# Side-chain swaps in a minibinder against a calcium-mediated lectin domain

The target was a calcium-mediated lectin domain-containing protein from Pseudomonadota.

Target sequence: MPNPINVNISVTQPNVTLYIMVDTFAAYTQQATIQCPNQQTLTANGNGEGKRIGFWTYPISTPGIYSFQCLIQYNDGSGFKPSQAVASGAFSTLSLNQTVVFSEDAGDSDMNDCFVTFMWFASGVTPK

Starting binder sequence: MKKKKLTKKQKKRLKRYEKTFKEMFDNQLDLLSKEYSDDEILDIGEEFFGKRGDEALDFILEMQ

Co-folded model of the target and the binder:
Amino acid sequence: MPNPINVNISVTQPNVTLYIMVDTFAAYTQQATIQCPNQQTLTANGNGEGKRIGFWTYPISTPGIYSFQCLIQYNDGSGFKPSQAVASGAFSTLSLNQTVVFSEDAGDSDMNDCFVTFMWFASGVTPK
Amino acid sequence: MKKKKLTKKQKKRLKRYEKTFKEMFDNQLDLLSKEYSDDEILDIGEEFFGKRGDEALDFILEMQ
């Protein structure tokens, strides 16, 4: 229901690469707009089943909490409208760290999903 | 896992999410393969599908 939705990514070690991906499972055109803490804006547009419509790397030098703002919209032919969105809690296993934003259209259609994934890998050595 | 009976529409949505997560995980394999062995990827998959499935079920139940 937030539009846009804020996503806090907790990075617990220096010098990681954050991978940012957008995947659609949708007939309606999806638009994901991601405002990054470095003031960069990432934009992906597209539709399709299992289609990656966006892929970026975001380098992070210093541990901290990095706040991204995601606006996810769908176009059913009447212009872009905000989707319903929720951010998952952080998922961690082995060295993998992942957070996902789930989104669906606000209508009664169950075939229009768009996912934003934030992912980074912990390394074994911390610089001194 | 859940004790409450899902409606037919909710069951269809849950099954769609399960397929969706398999395809999402498949889309991540290029990155995962650079970091992990095949056995580690299987372990990550079990955790991924469990976590995402529980989140989807909660989302479906909250939307009613």

All structures and binding effects described here came from computation rather than measurement.

## 1. Arg52Phe, Phe59Tyr and Met63Gln

Three swaps were made in the binder's second helix. Arg52 had hydrogen-bonded to target Gln98 and lain against Val100 and Phe102, Phe59 had touched target Val86 and Glu104, and Met63 had grazed target Gln84 and Glu104. The variant was predicted to bind far worse and was discarded. Phe52 covered target Ser88, Val100 and Phe102, but Tyr59 moved to target Met111 and Gln63 made no lasting contact. This step could not apportion the loss.

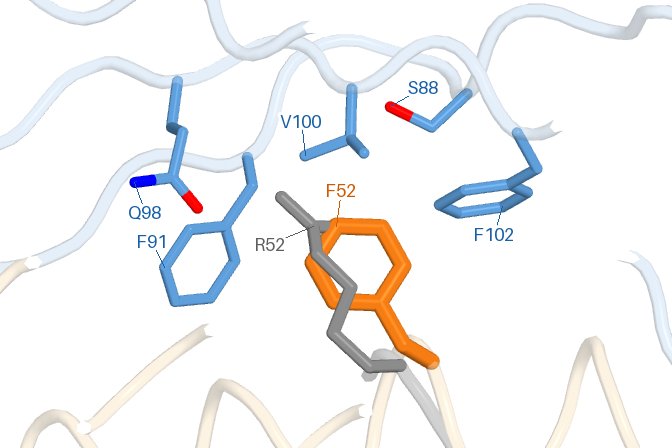
Arg52Phe near target Gln98, Val100 and Phe102, with the old side chain gray, the new one orange and target residues blue. Each close-up shows one of several predicted models, with close polar atoms joined by dashes; the text goes by what most predictions agree on, which may be fewer bonds.

## 2. Phe21Tyr, Asn27Arg and Arg52Trp

In the binder's first helix, Phe21 had touched target Phe102, and Asn27 had hydrogen-bonded to target Asp23, Gly50 and Arg52. Binder Arg52 had met target Gln98, Val100 and Phe102. Predicted affinity decreased sharply, and the parent sequence was kept. No reliable binding arrangement emerged, leaving the cause unclear.

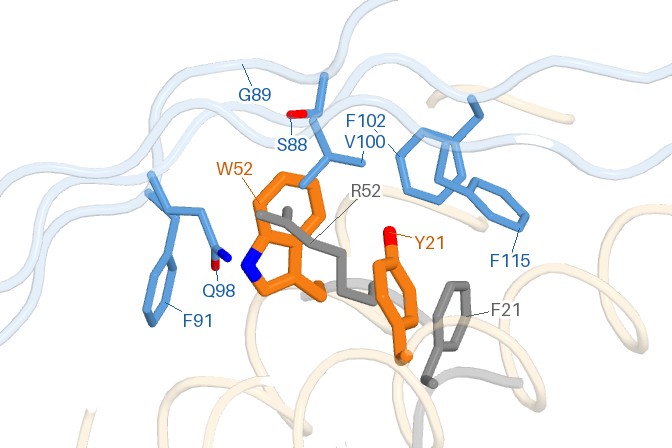
Arg52Trp and Phe21Tyr with target Phe91, Gln98, Val100, Phe102 and Phe115.

## 3. Asn27Asp

Binder Asn27, hydrogen-bonded to target Asp23 and the backbone of target Gly50, became aspartate. The swap was predicted to be deleterious and was dropped. Asp27 lost those bonds and placed a negative charge beside target Asp23, so repulsion was a likely cause.

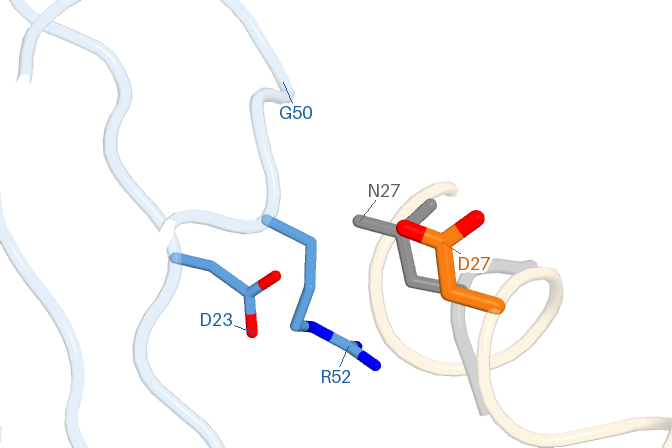
Asn27Asp beside target Asp23, Gly50 and Arg52.

## 4. Asn27Leu

The same asparagine, with its hydrogen bonds to target Asp23, Gly50 and Arg52, became leucine. This variant came out ahead in the prediction and became the parent sequence. Leu27 rested against target Asp23 and Gly50, while its backbone still bonded to target Arg52. The side-chain hydrogen bonds were apparently dispensable, perhaps because they barely repaid the cost of removing water from an amide.

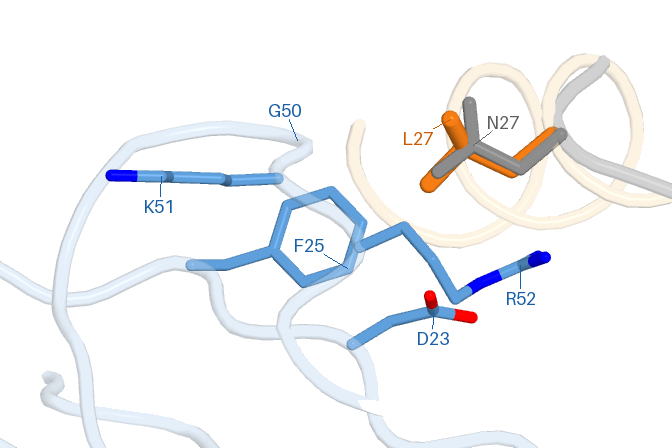
Asn27Leu with target Asp23, Phe25, Gly50 and Arg52.

## 5. Tyr17Glu

Tyr17, in the binder's first helix, had hydrogen-bonded to target Glu104 and leaned on Met111 and Phe115. Glutamate here was expected to hurt greatly and was not retained. Glu17 bonded to target Asn112 but sat near the like charge of Glu104, and binder Arg16 lost salt bridges to target Glu49 and Asp113. Repulsion and the missing ring probably both contributed.

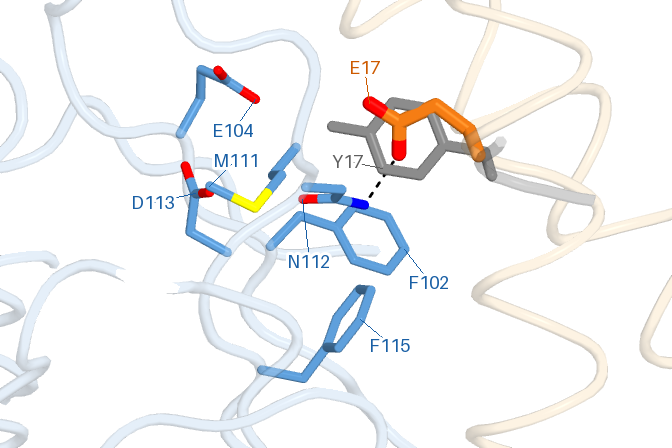
Tyr17Glu among target Glu104, Met111, Asn112 and Phe115.

## 6. Thr20Tyr, Lys51Phe and Arg52Phe

Binder Thr20 had touched target Phe25 and Phe115, Lys51 had touched target Phe91, and binder Arg52 had met target Gln98, Val100 and Phe102. Together the swaps were predicted to be beneficial, and all three joined Leu27 in the parent sequence.

Tyr20 kept both aromatic neighbours and added a hydrogen bond to target Asp113. Phe51 spread over target Gly89, Ala90 and Phe91, and Phe52 over target Ser88, Phe91, Val100 and Phe102. Rings plausibly buried this largely nonpolar surface better than charged side chains had, although no single swap could be credited. Phe52 had also appeared in step 1, so its presence did not by itself decide the outcome.

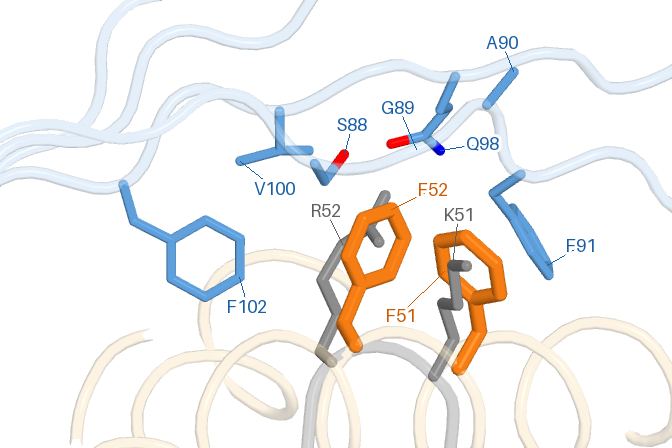
Arg52Phe and Lys51Phe over target Gly89, Phe91, Val100 and Phe102.

## 7. Glu47Lys

Glu47, in the binder's second helix, had lain against target Phe91 and Thr93. With its charge reversed, the binder was predicted to bind worse, and the parent sequence stood. Lys47 reached only Phe91, and binder Met24 lost target Phe25. Poorer packing may have mattered, since no charged partner on the target explained the result.

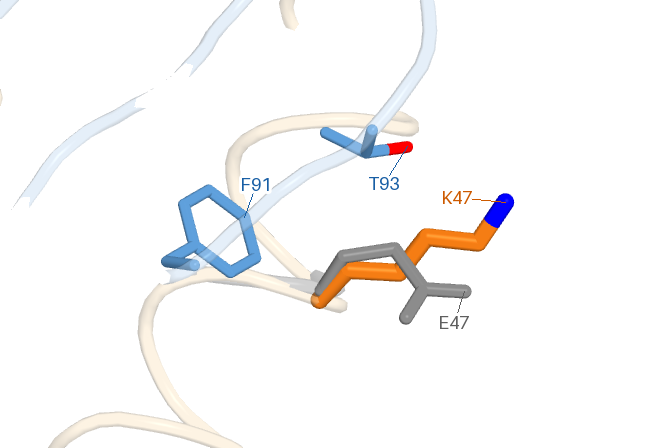
Glu47Lys next to target Phe91 and Thr93.

## 8. Glu23Ala, Met24Glu and Leu31Glu

Along the first helix, binder Glu23 had touched target Phe25 near the like charge of Glu49, and Met24 had touched target Phe25 and Phe115. Binder Leu31 had nestled among target Tyr19, Met21, Phe55 and Met119. The combination fell far behind in the prediction and was set aside. The complex could not be modelled with confidence, though placing two carboxylates on hydrophobic patches would plausibly be costly.

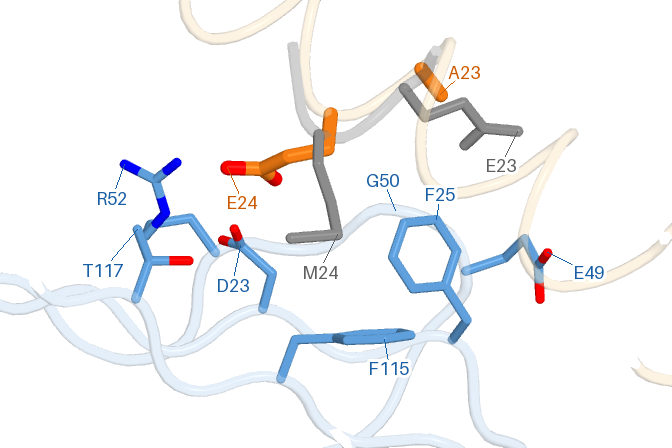
Met24Glu and Glu23Ala near target Phe25, Glu49 and Phe115, with the variant superposed on the parent's pose.

## 9. Phe48Tyr

Phe48, in the binder's second helix, had rested on target Phe91. Adding a hydroxyl decreased predicted affinity, so phenylalanine stayed. Tyr48 kept Phe91, reached target Leu96 and hydrogen-bonded to target Gln98, but binder Tyr20 lost its bond to target Asp113. The local gains may have been paid for by a poorer fit elsewhere.

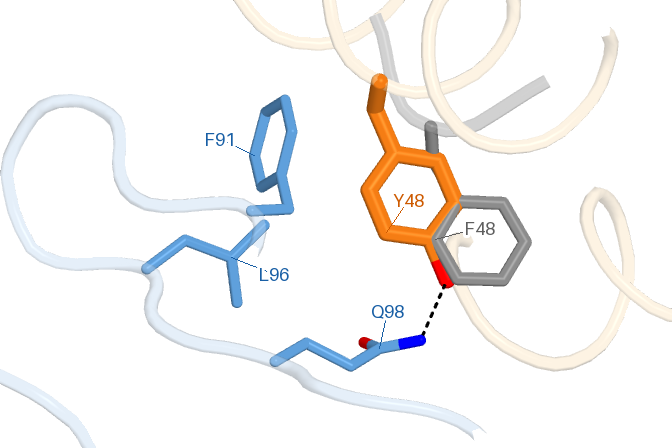
Phe48Tyr with target Phe91, Leu96 and Gln98.

## 10. Phe59Tyr

In the current parent sequence, binder Phe59 sat among target Met1, Gln84, Ala85, Val86, Phe102, Ser103 and Glu104. Tyrosine was predicted to be strongly deleterious and was rejected. Tyr59 retained only Val86, suggesting that the site accommodated a hydroxyl poorly. The same swap may have contributed to the loss in step 1.

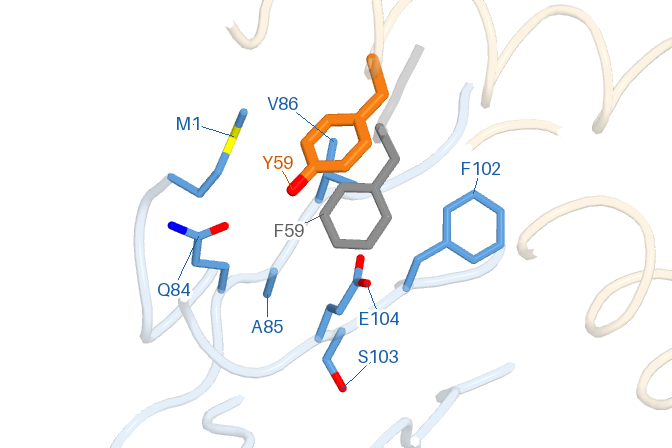
Phe59Tyr with target Met1, Val86, Phe102 and Glu104.

## 11. Tyr17Glu with Tyr20, Phe51 and Phe52 present

Binder Tyr17 now hydrogen-bonded to both Glu104 and Asp113 of the target and lay against Met111 and Phe115. Glutamate was again predicted to bind far worse and was discarded. This time no dependable placement was found. As in step 5, an acid probably suited these acidic neighbours poorly.

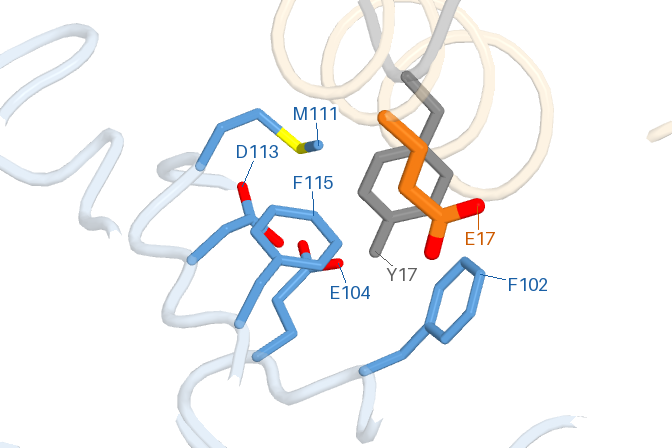
Tyr17Glu near target Glu104, Asp113 and Phe115, with the variant superposed on the parent's pose.

## 12. Glu62Ala

Glu62, near the binder's C-terminus, had touched target Met1. Shortening it to alanine was predicted to be neutral, and the parent sequence was left unchanged. Ala62 only brushed Met1, so this peripheral contact seemed to contribute little.

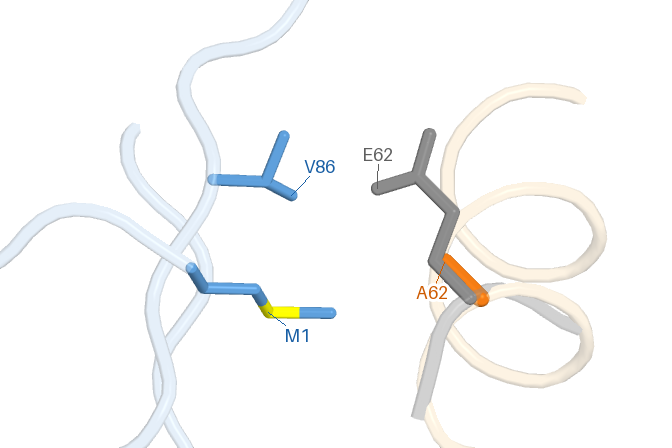
Glu62Ala near target Met1 and Val86.

## 13. Glu23Thr, Glu35Val and Glu47Lys

Three binder glutamates were replaced: Glu23 had touched target Phe25, Glu35 target Phe121, and Glu47 target Phe91 and Thr93. The set was expected to hurt and was not carried forward. Thr23 kept Phe25 and Val35 added target Val125 and Pro127, while Lys47 again lost Thr93. Because Glu47Lys had been unfavorable alone, it could have accounted for the decline, leaving the other swaps unresolved.

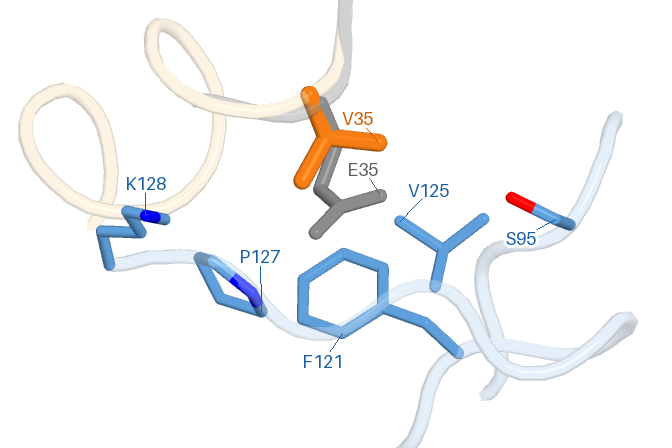
Glu35Val with target Phe121, Val125 and Pro127.

## 14. Glu23Tyr, Ile44Lys and Phe52Trp

Binder Glu23 had adjoined target Phe25, Ile44 had covered target Thr93 and Leu94, and Phe52 had lain on target Ser88, Phe91, Val100 and Phe102. Predicted affinity decreased steeply, and none of the swaps was kept. The prediction gave no trustworthy complex. A charge against Leu94 or excess bulk at binder position 52 might have been responsible; the tryptophan variant of step 2 had behaved similarly, also alongside other swaps.

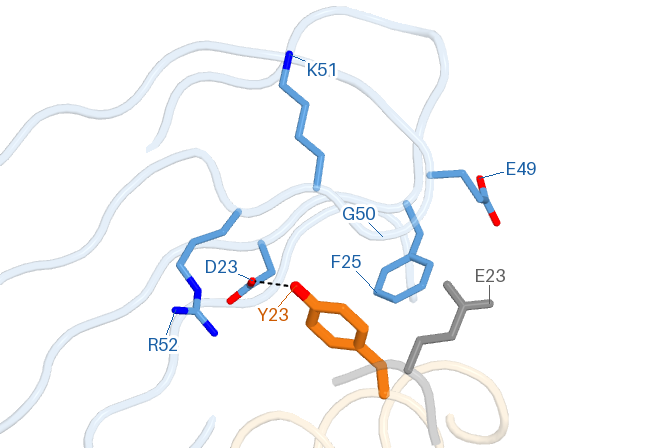
Glu23Tyr near target Asp23, Phe25 and Glu49.

## 15. Met24Gln, Glu47Pro and Phe48Trp

Binder Met24 had contacted target Phe25 and Phe115, Glu47 target Phe91 and Thr93, and Phe48 target Phe91. This variant was predicted to bind much worse than the parent sequence, which remained in place. Gln24 left the aromatic pair for target Arg52, Pro47 met target Leu96, and Trp48 stayed on Phe91. Lost hydrophobic contact and a helix-disrupting proline were both plausible causes.

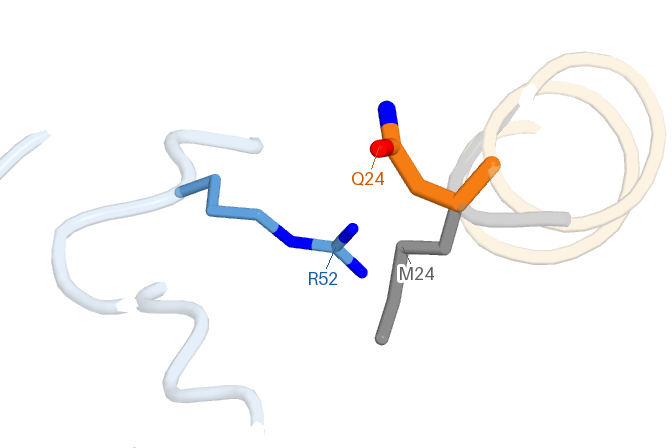
Met24Gln beside target Arg52, with the old binder superposed on the new pose.

## 16. Ala56Trp

Ala56, in the binder's second helix, had made only glancing contact with target Phe102. Tryptophan came out far behind in the prediction and was dropped. Trp56 reached target Ser88, Phe91, Val100 and Phe102, the surface that binder Phe52 had occupied. The binder shifted, losing the links from its Arg13 to target Glu104 and from its Tyr20 to target Asp113. The large ring probably found room only by displacing the rest of the interface.

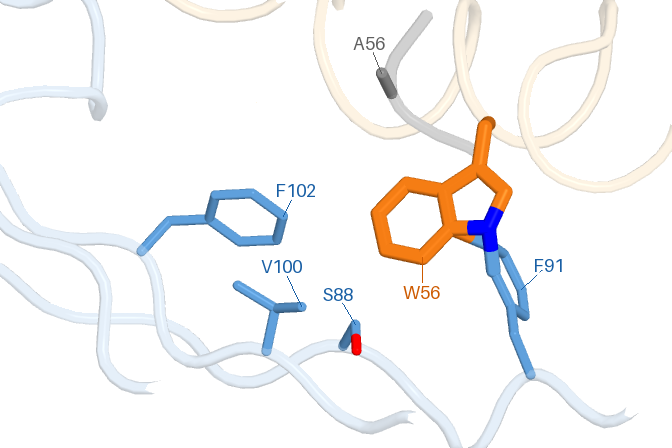
Ala56Trp with target Phe91, Val100 and Phe102, the old binder being superposed on the new pose.

## 17. Tyr17Trp, Ile44Val and Phe59Met

Binder Tyr17 had bonded to target Glu104 and Asp113, Ile44 had touched target Thr93 and Leu94, and Phe59 had filled the site around target Val86 and Phe102. The swaps were predicted to be highly deleterious and were abandoned. Val44 preserved its contacts, but Trp17 lost the hydrogen bonds and touched only target Phe102, and Met59 kept just Val86 and Phe102. Positions 17 and 59 were therefore the likelier sources of the loss.

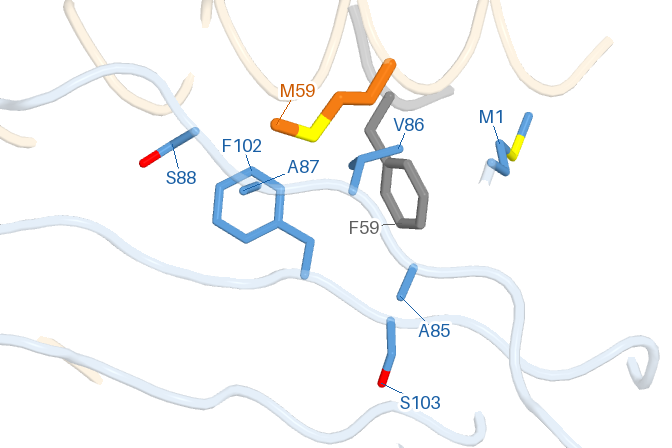
Phe59Met with target Ala85, Val86, Phe102 and Ser103.

## 18. Gln28His, Glu47Lys and Phe59Tyr

Binder Gln28 had hydrogen-bonded to target Gln98, Glu47 had touched target Phe91 and Thr93, and Phe59 had occupied the site around target Val86. The variant was predicted to bind worse and did not replace the parent sequence. His28 bonded to target Arg52 and Gln98 and lay against Met21, Thr117 and Met119. Lys47 kept only target Phe91, and Tyr59 held target Val86, Phe102 and Glu104. The decline was milder than with Phe59Tyr alone, hinting at compensation by His28, which was never tested separately.

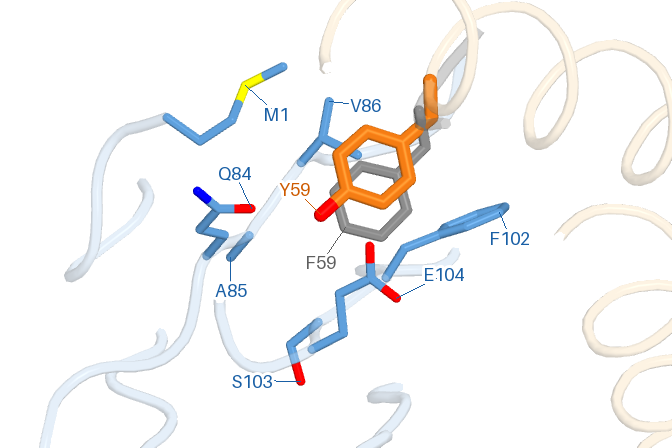
Phe59Tyr near target Gln84, Val86, Phe102 and Glu104.

## 19. Arg13Val

Arg13, in the binder's first helix, had formed a salt bridge with target Glu104 and lain along Met111. Predicted affinity decreased with valine, so arginine was retained. Val13 made no persistent contact, presumably lacking both the reach and the charge to engage this acidic edge.

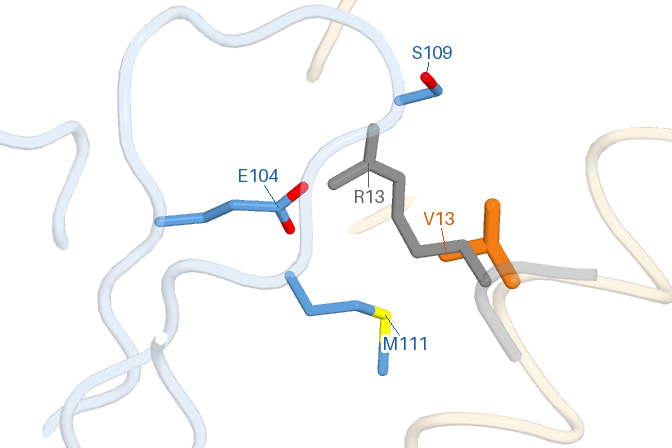
Arg13Val with target Glu104, Ser109 and Met111.

## What the predictions favored

The best design was the parent sequence established in step 6, carrying Thr20Tyr, Asn27Leu, Lys51Phe and Arg52Phe. It was predicted to bind better than the starting binder, with a confidently modelled interface.

Final binder sequence: MKKKKLTKKQKKRLKRYEKYFKEMFDLQLDLLSKEYSDDEILDIGEEFFGFFGDEALDFILEMQ

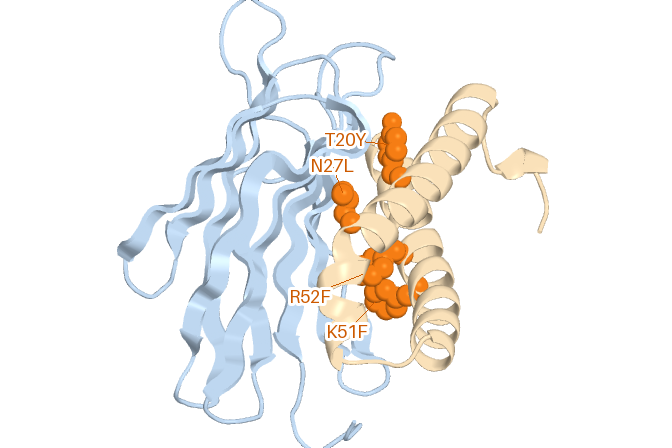
The final complex, with the target pale blue, the binder pale orange and side chains differing from the start shown as orange spheres.

The predictions favored close-fitting nonpolar side chains over the target's exposed strands. Binder Phe59 was preferred beside target Val86 and Phe102, and Phe48 on target Phe91. Phe51 and Phe52 were favored as a set with Tyr20, which lay on target Phe25 and Phe115. Leucine suited binder position 27, beside target Asp23. Binder Met24, Leu31 and Ile44 also covered hydrophobic patches, though they were varied only in combination.

At the acidic edge formed by target Glu104 and Asp113, the predictions favored hydrogen-bond donors and positive charge, supplied by binder Tyr17 and Arg13. Binder position 62 tolerated trimming to alanine.

The predictions disfavored acids at binder positions 17 and 27, lysine at 47, an added hydroxyl at 48 or 59, and tryptophan in place of the small Ala56. New local contacts did not ensure higher predicted affinity when established ones were lost elsewhere.